# Designing a minibinder for the ribosome maturation factor RimM

This site on bacterial RimM asks a binder to satisfy several kinds of chemistry at once. Exposed hydrophobic side chains lie among acidic residues, lysines and glycine-containing loops whose backbone is open to hydrogen bonding. A partner has to cover the nonpolar surface without stranding the polar groups around it.

Target sequence: MRGGFGFVKMTKTQRIPLAKIASPHGVKGLVKIFPFGEDIELLESMDVYADDTPVKITLKNALGKFILAEIDIIQSREDAEKWSGTELCVDQDALPAIDEDDTYYYHDLIGLKAADETGQEIGSVIAVDNYGAGDLLEIRKNSGEKFLLPFTDEHVPTVDIEAGTVTIIPMEEL

Starting binder, 75 residues: SLEPGVLYRITFENRFGQRVVYELRREDGKYYVANYIDGVLQFDDEIDSKEDVDVIVQAVLEYAKKKGKNYKFER

This is the structural model for those sequences.
Amino acid sequence: MRGGFGFVKMTKTQRIPLAKIASPHGVKGLVKIFPFGEDIELLESMDVYADDTPVKITLKNALGKFILAEIDIIQSREDAEKWSGTELCVDQDALPAIDEDDTYYYHDLIGLKAADETGQEIGSVIAVDNYGAGDLLEIRKNSGEKFLLPFTDEHVPTVDIEAGTVTIIPMEEL
Amino acid sequence: SLEPGVLYRITFENRFGQRVVYELRREDGKYYVANYIDGVLQFDDEIDSKEDVDVIVQAVLEYAKKKGKNYKFER
């Protein structure tokens, strides 16, 4: 299973963002976090960093496309405002079952050329979305038409950041 | 069976114990995805095509199977 666990840094040691602190929630320092990918629970079990600052996170509940969380260094609305926009990262080496070469970030996916299994260019990736559930790629065809595609090993078997391409397999109709 | 206009409904319990409902609808030739958590509407977004509705349904179903409990798929 391939997902958007994080991003590829230009250095050898990388921190992979699993979520972003989006905004304050209330006056006691709760925050809304925006998850990148499906494995947000890793934030509670792994060593997590906000920038270079180690943090402890407790996930509370879903709220729309967000997750409500407590973060130990954030104890007030003022703190929450200060940290808004900050990514919550883990060390790449600590991620289970992921080859270093299979790690990539959401923004590294945008702009990749999308090709079918025969290598024929179909279009490009213009966004990565989700609706509170698994990640979806938004593809713009060369014709200008757009469509969504599940970001899974089944439908996106190959991501080649260096070549600037992604191989896609269309979804069958339901 | 589902109400008129509702193409799919997916229900599951998330890891926080909340009851999550997705409804994929067609109204007047347009498509929508609505999300409810514990009966409270969270979002209701227009979707460009039936093909994209099917993509979203599959993504939500896979999520419910992997990360949820007691999922139910209606069509």

All structures here are models, and every effect on binding is computed from them rather than measured. Each step mutates the incumbent, the best binder so far, and is compared with it.

## 1. L7I

Binder L7, in the first strand, has no lasting contact with RimM. Isoleucine leaves predicted binding essentially unchanged and is not kept. It also stays clear of the target, which probably explains the indifference.

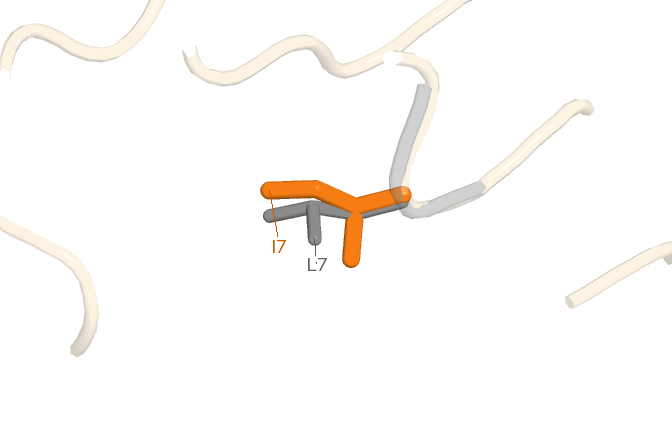
L7I has no target residue near enough to draw; in the close-ups, the old side chain is gray, the new one orange and target residues blue. Here and below, any dashes link polar atoms that lie close in one sampled model; the discussion ignores those that don't recur across predictions.

## 2. N35Q/Q58L

Binder N35, in the third strand, makes no consistent contact, while Q58, in the helix, hydrogen-bonds to target H155 and rests against M171. The pair is predicted to improve binding and becomes the incumbent.

The longer Q35 reaches target G64. L58 gives up the hydrogen bond but touches both M171 and L174 of RimM, nonpolar neighbors that should suit leucine. Either mutation could supply the gain.

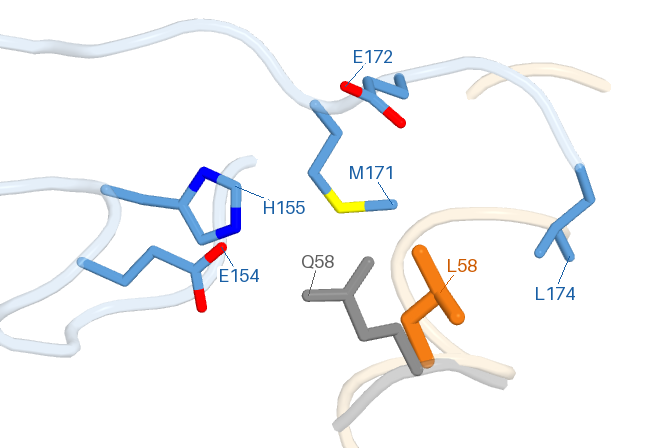
Q58L with target H155, M171 and L174.

## 3. D52N

Binder D52, in the helix, lies against target F147 and L148 and hydrogen-bonds to the L148 backbone. The calculation shows no real preference, so the incumbent stands. N52 keeps both interactions with L148, though not the F147 contact, suggesting that the charge is dispensable.

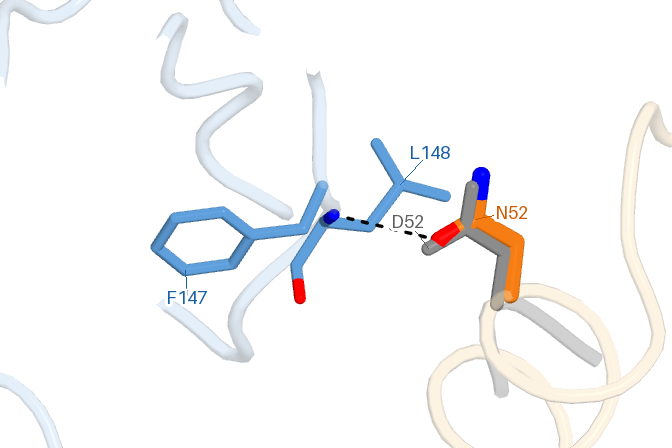
D52N with target F147 and L148.

## 4. D52N/V60I

D52, with its backbone hydrogen bond to target L148, is mutated again, now alongside V60, a helix residue touching target A133. This combination is favored by the calculation, and both mutations carry forward.

N52 holds its hydrogen bond, I60 still meets A133, and binder Y22 gains contact with target Y131 and A133. Since D52N alone was neutral, the extra methyl group of isoleucine probably helps, perhaps by filling space beside that loop, though it may need N52 to do so.

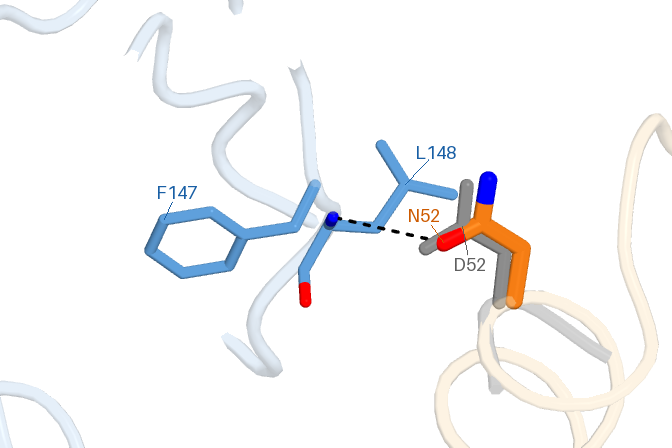
D52N with target F147 and L148.

## 5. F12V/A59S

Binder F12, in the first strand, only grazes target A133, and A59, in the helix, sits against target G134 and L136. Together the mutations are predicted to impair binding severely and are dropped.

V12 loses touch with RimM, S59 retains only L136, and binder Y22 no longer rests on target Y131 and A133. A hydroxyl may be unwelcome beside leucine, or losing the phenyl ring may undermine the binder's own core; this step cannot tell which.

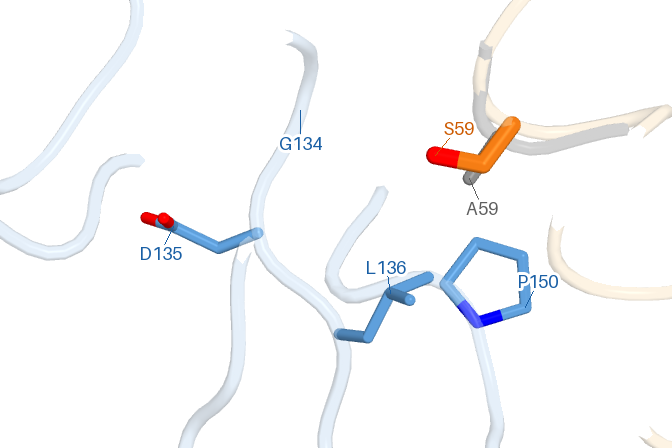
A59S with target G134, D135, L136 and P150.

## 6. G39D/D45K

Binder G39 lies in a loop with no regular target contact, while D45, in the fourth strand, forms a salt bridge with target K65. The calculation strongly disfavors the pair, and the incumbent remains.

The new aspartate finds no partner, and K45 merely brushes target Y131. Replacing a salt bridge with a like charge is a plausible cause, but removing glycine could also strain the binder's loop.

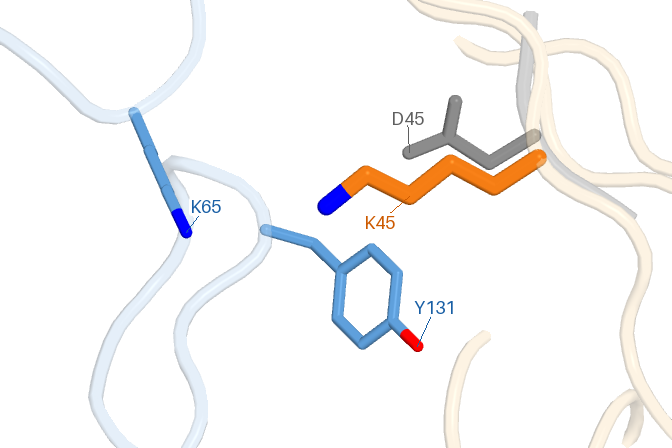
D45K with target K65 and Y131.

## 7. A59F

Binder A59 presents a single methyl group to target G134 and L136. Phenylalanine is predicted to impair binding greatly and is discarded.

The ring touches more of RimM, including A133 through L136, P150 and T152, yet binder Y22 loses its packing against target Y131 and A133. The bulk probably props the surfaces apart, so added contacts at one position need not mean a better fit.

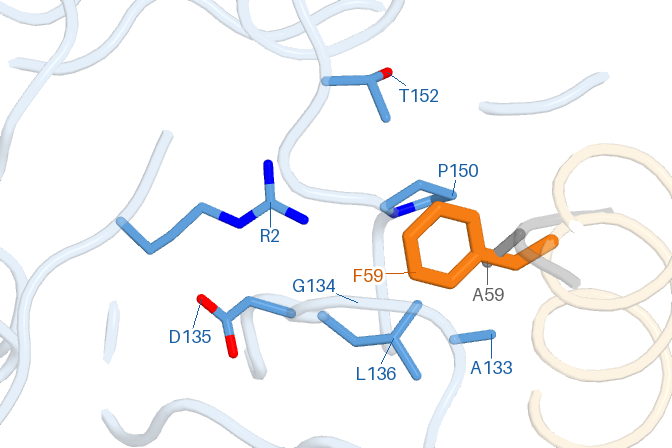
A59F with target A133, G134, D135, L136, P150 and T152.

## 8. K67E

Binder K67, late in the helix, lies along target E38 and forms salt bridges with target D39 and E41. The charge reversal is disfavored by the calculation and is not adopted.

E67 has no stable contact, as expected of a carboxylate facing an acidic patch. Binder R15 also loses its salt bridge to target E44, suggesting that the disturbance spreads.

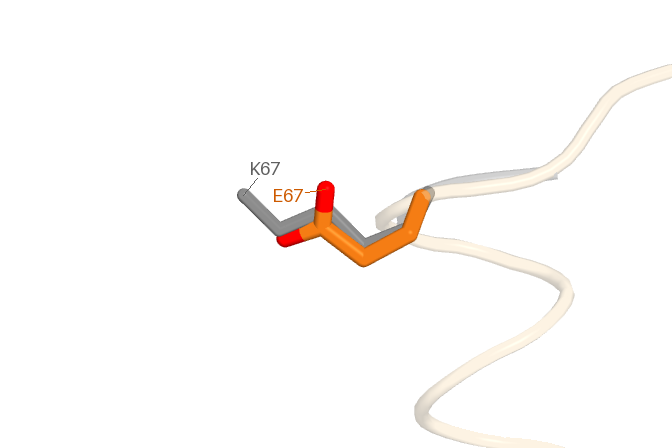
K67E, with the old binder laid onto the new pose and no target residue near enough to draw.

## 9. Q18H

Binder Q18, in the second strand, touches target N61 and A62 and hydrogen-bonds to the A62 backbone. Histidine is predicted to impair binding sharply, so glutamine stays.

H18 fails to engage the target, and nearby binder F16 slips from target L59 and K60. The rigid ring probably cannot put a hydrogen-bonding group where the flexible amide does.

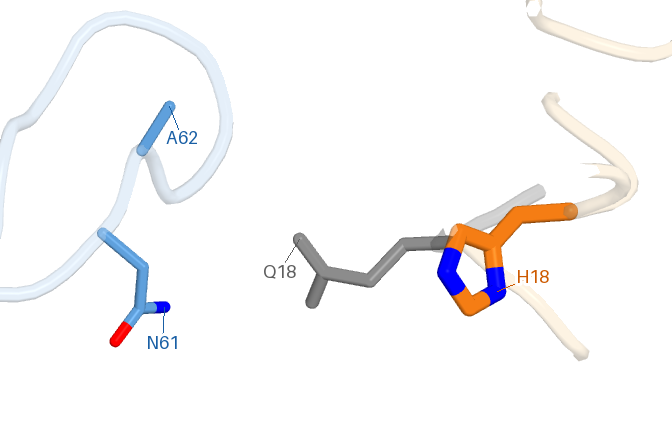
Q18H with target N61 and A62.

## 10. L58Q/I60V

Binder L58 touches target P150 and M171 in the incumbent, and I60 touches target A133. Returning both to their starting residues is disfavored by the calculation, so L58 and I60 remain.

Q58 keeps only M171, while V60 still meets A133. The result fits a preference for more nonpolar surface here, without separating the two positions.

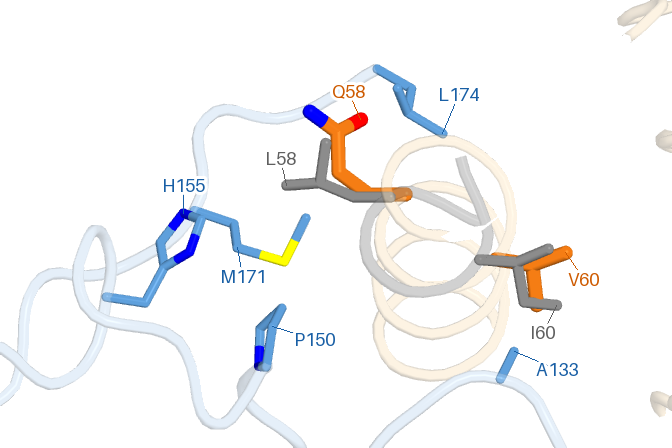
L58Q/I60V with target A133, P150, H155, M171 and L174.

## 11. F16L/F43D

Binder F16, in a loop, covers target L59 through A62 and I67. F43, in the fourth strand, lies against target G64, K65 and Y131. The double mutation is predicted to impair binding drastically and is set aside.

The model cannot place this binder reliably, so new contacts cannot be described. Removing both aromatic rings probably costs too much packing, but their separate shares are unknown.

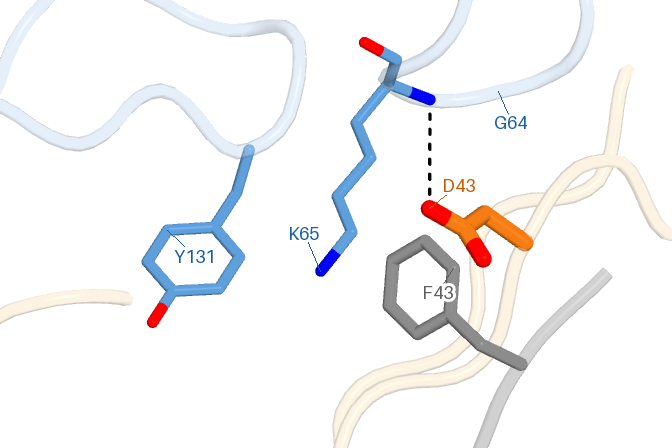
F43D with target G64, K65 and Y131.

## 12. F43K/E62D

Binder F43 spans target G64, K65 and Y131, while E62, in the helix, sits near the like charge of target E154. This pair is heavily disfavored by the calculation and goes no further.

D62 touches target T152. K43 loses the ring's packing and brings positive charge near target K65, whose salt bridge with binder D45 disappears. Both charged replacements of F43 accompany large losses, hinting that nonpolar surface matters, although neither is tested alone.

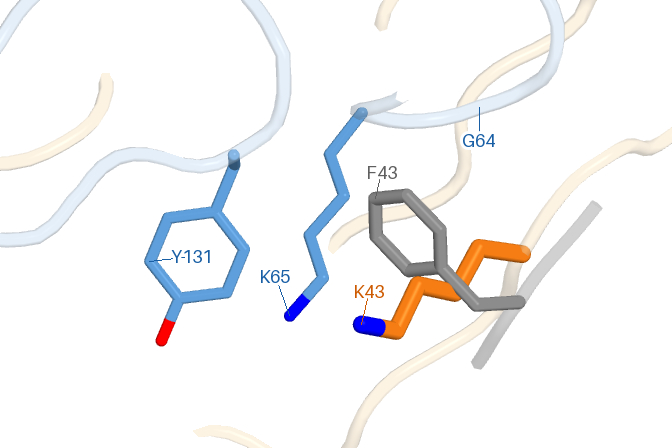
F43K with target G64, K65 and Y131.

## 13. Y22W/D54H

Binder Y22, in the second strand, rests on target Y131 and A133 and hydrogen-bonds to the backbone of both. D54, in the helix, touches target L174. The mutations are predicted to impair binding substantially, leaving the incumbent in place.

H54 still meets L174, but W22 keeps only its packing with Y131, and binder I47 loses that same partner. The missing tyrosine hydroxyl is a likely cause, though D54H may contribute.

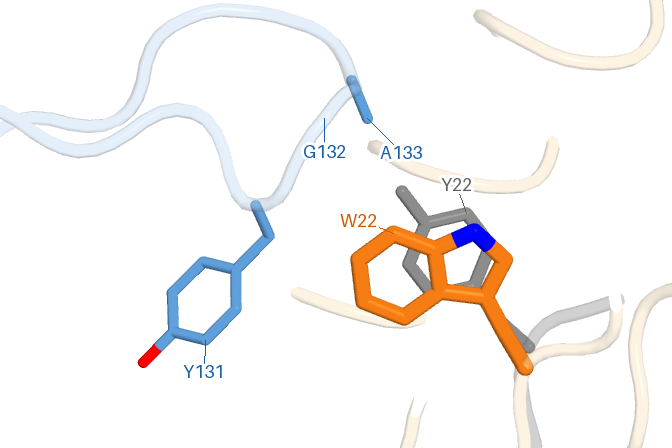
Y22W with target Y131, G132 and A133.

## 14. Q42A/I60M

Binder Q42, in the fourth strand, touches target G64 and hydrogen-bonds to its backbone, while I60 meets target A133. The calculation disfavors the pair by a wide margin, and neither is kept.

A42 loses the hydrogen bond and scarcely reaches G64, and M60 contacts target Y131 instead of A133. The lost amide, a poorer fit of unbranched methionine, or both could be responsible.

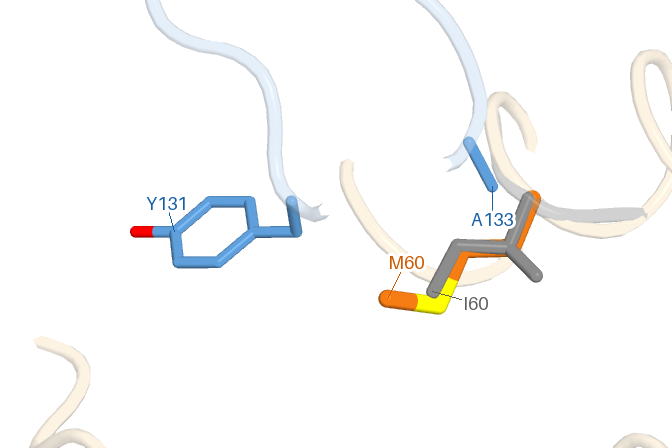
I60M with target Y131 and A133.

## 15. V55A

Binder V55, in the helix, lies against target L148, L149, P150 and M171. Alanine is predicted to improve binding greatly, and this design becomes the incumbent.

A55 keeps all those partners except L149. Binder I56 now reaches target L136, while binder L58 touches target L174 and D54 hydrogen-bonds to its backbone. The smaller, helix-friendly side chain may let the helix settle more snugly. The L174 contacts also appear in disfavored variants, however, so they cannot alone explain the gain.

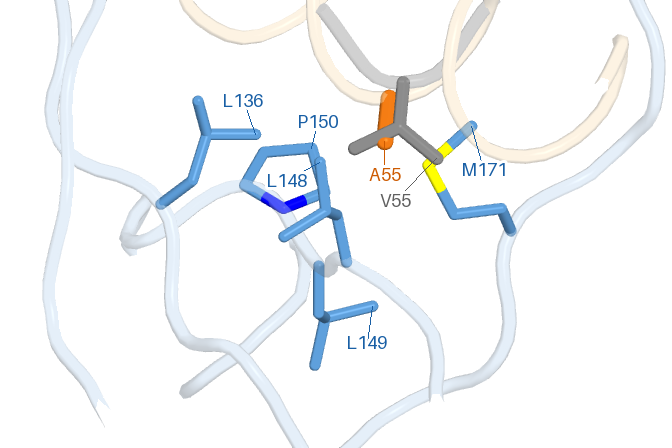
V55A with target L136, L148, L149, P150 and M171.

## What RimM asks of a binder

The best design carries N35Q/D52N/V55A/Q58L/V60I. It is strongly favored over the start by the calculation, and its interface is modelled with confidence.

Final sequence: SLEPGVLYRITFENRFGQRVVYELRREDGKYYVAQYIDGVLQFDDEIDSKENVDAIVLAILEYAKKKGKNYKFER

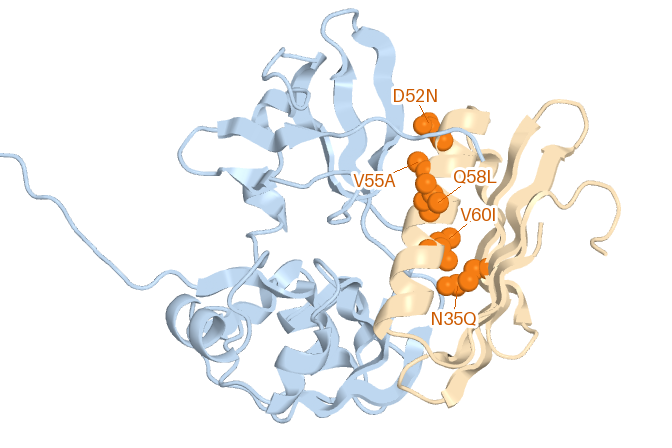
The final complex, with RimM in pale blue, the binder in pale orange and side chains that differ from the start as orange spheres.

Along the binder's helix, the predictions favor alanine at 55 and 59, facing the target surface formed by L136, L148, P150 and M171. Larger nonpolar residues appear to suit the flanks, with L58 beside target M171 and L174 and I60 beside target A133. Position 52 can reach the target's L148 backbone with either aspartate or asparagine.

On the binder's sheet and loops, the predictions favor glutamine at 18 for the backbone of target A62. Evidence from paired mutations also supports keeping Y22 at the target's Y131 to A133 loop, Q42 at target G64, and the rings of F16 and F43. Charges are best kept complementary, with binder K67 facing target D39 and E41 and, less certainly, binder D45 facing target K65.

The calculations argue against bulk at binder positions 55 and 59, histidine at 18 and an acid at 67, and more tentatively against a charge at 43 or lysine at 45.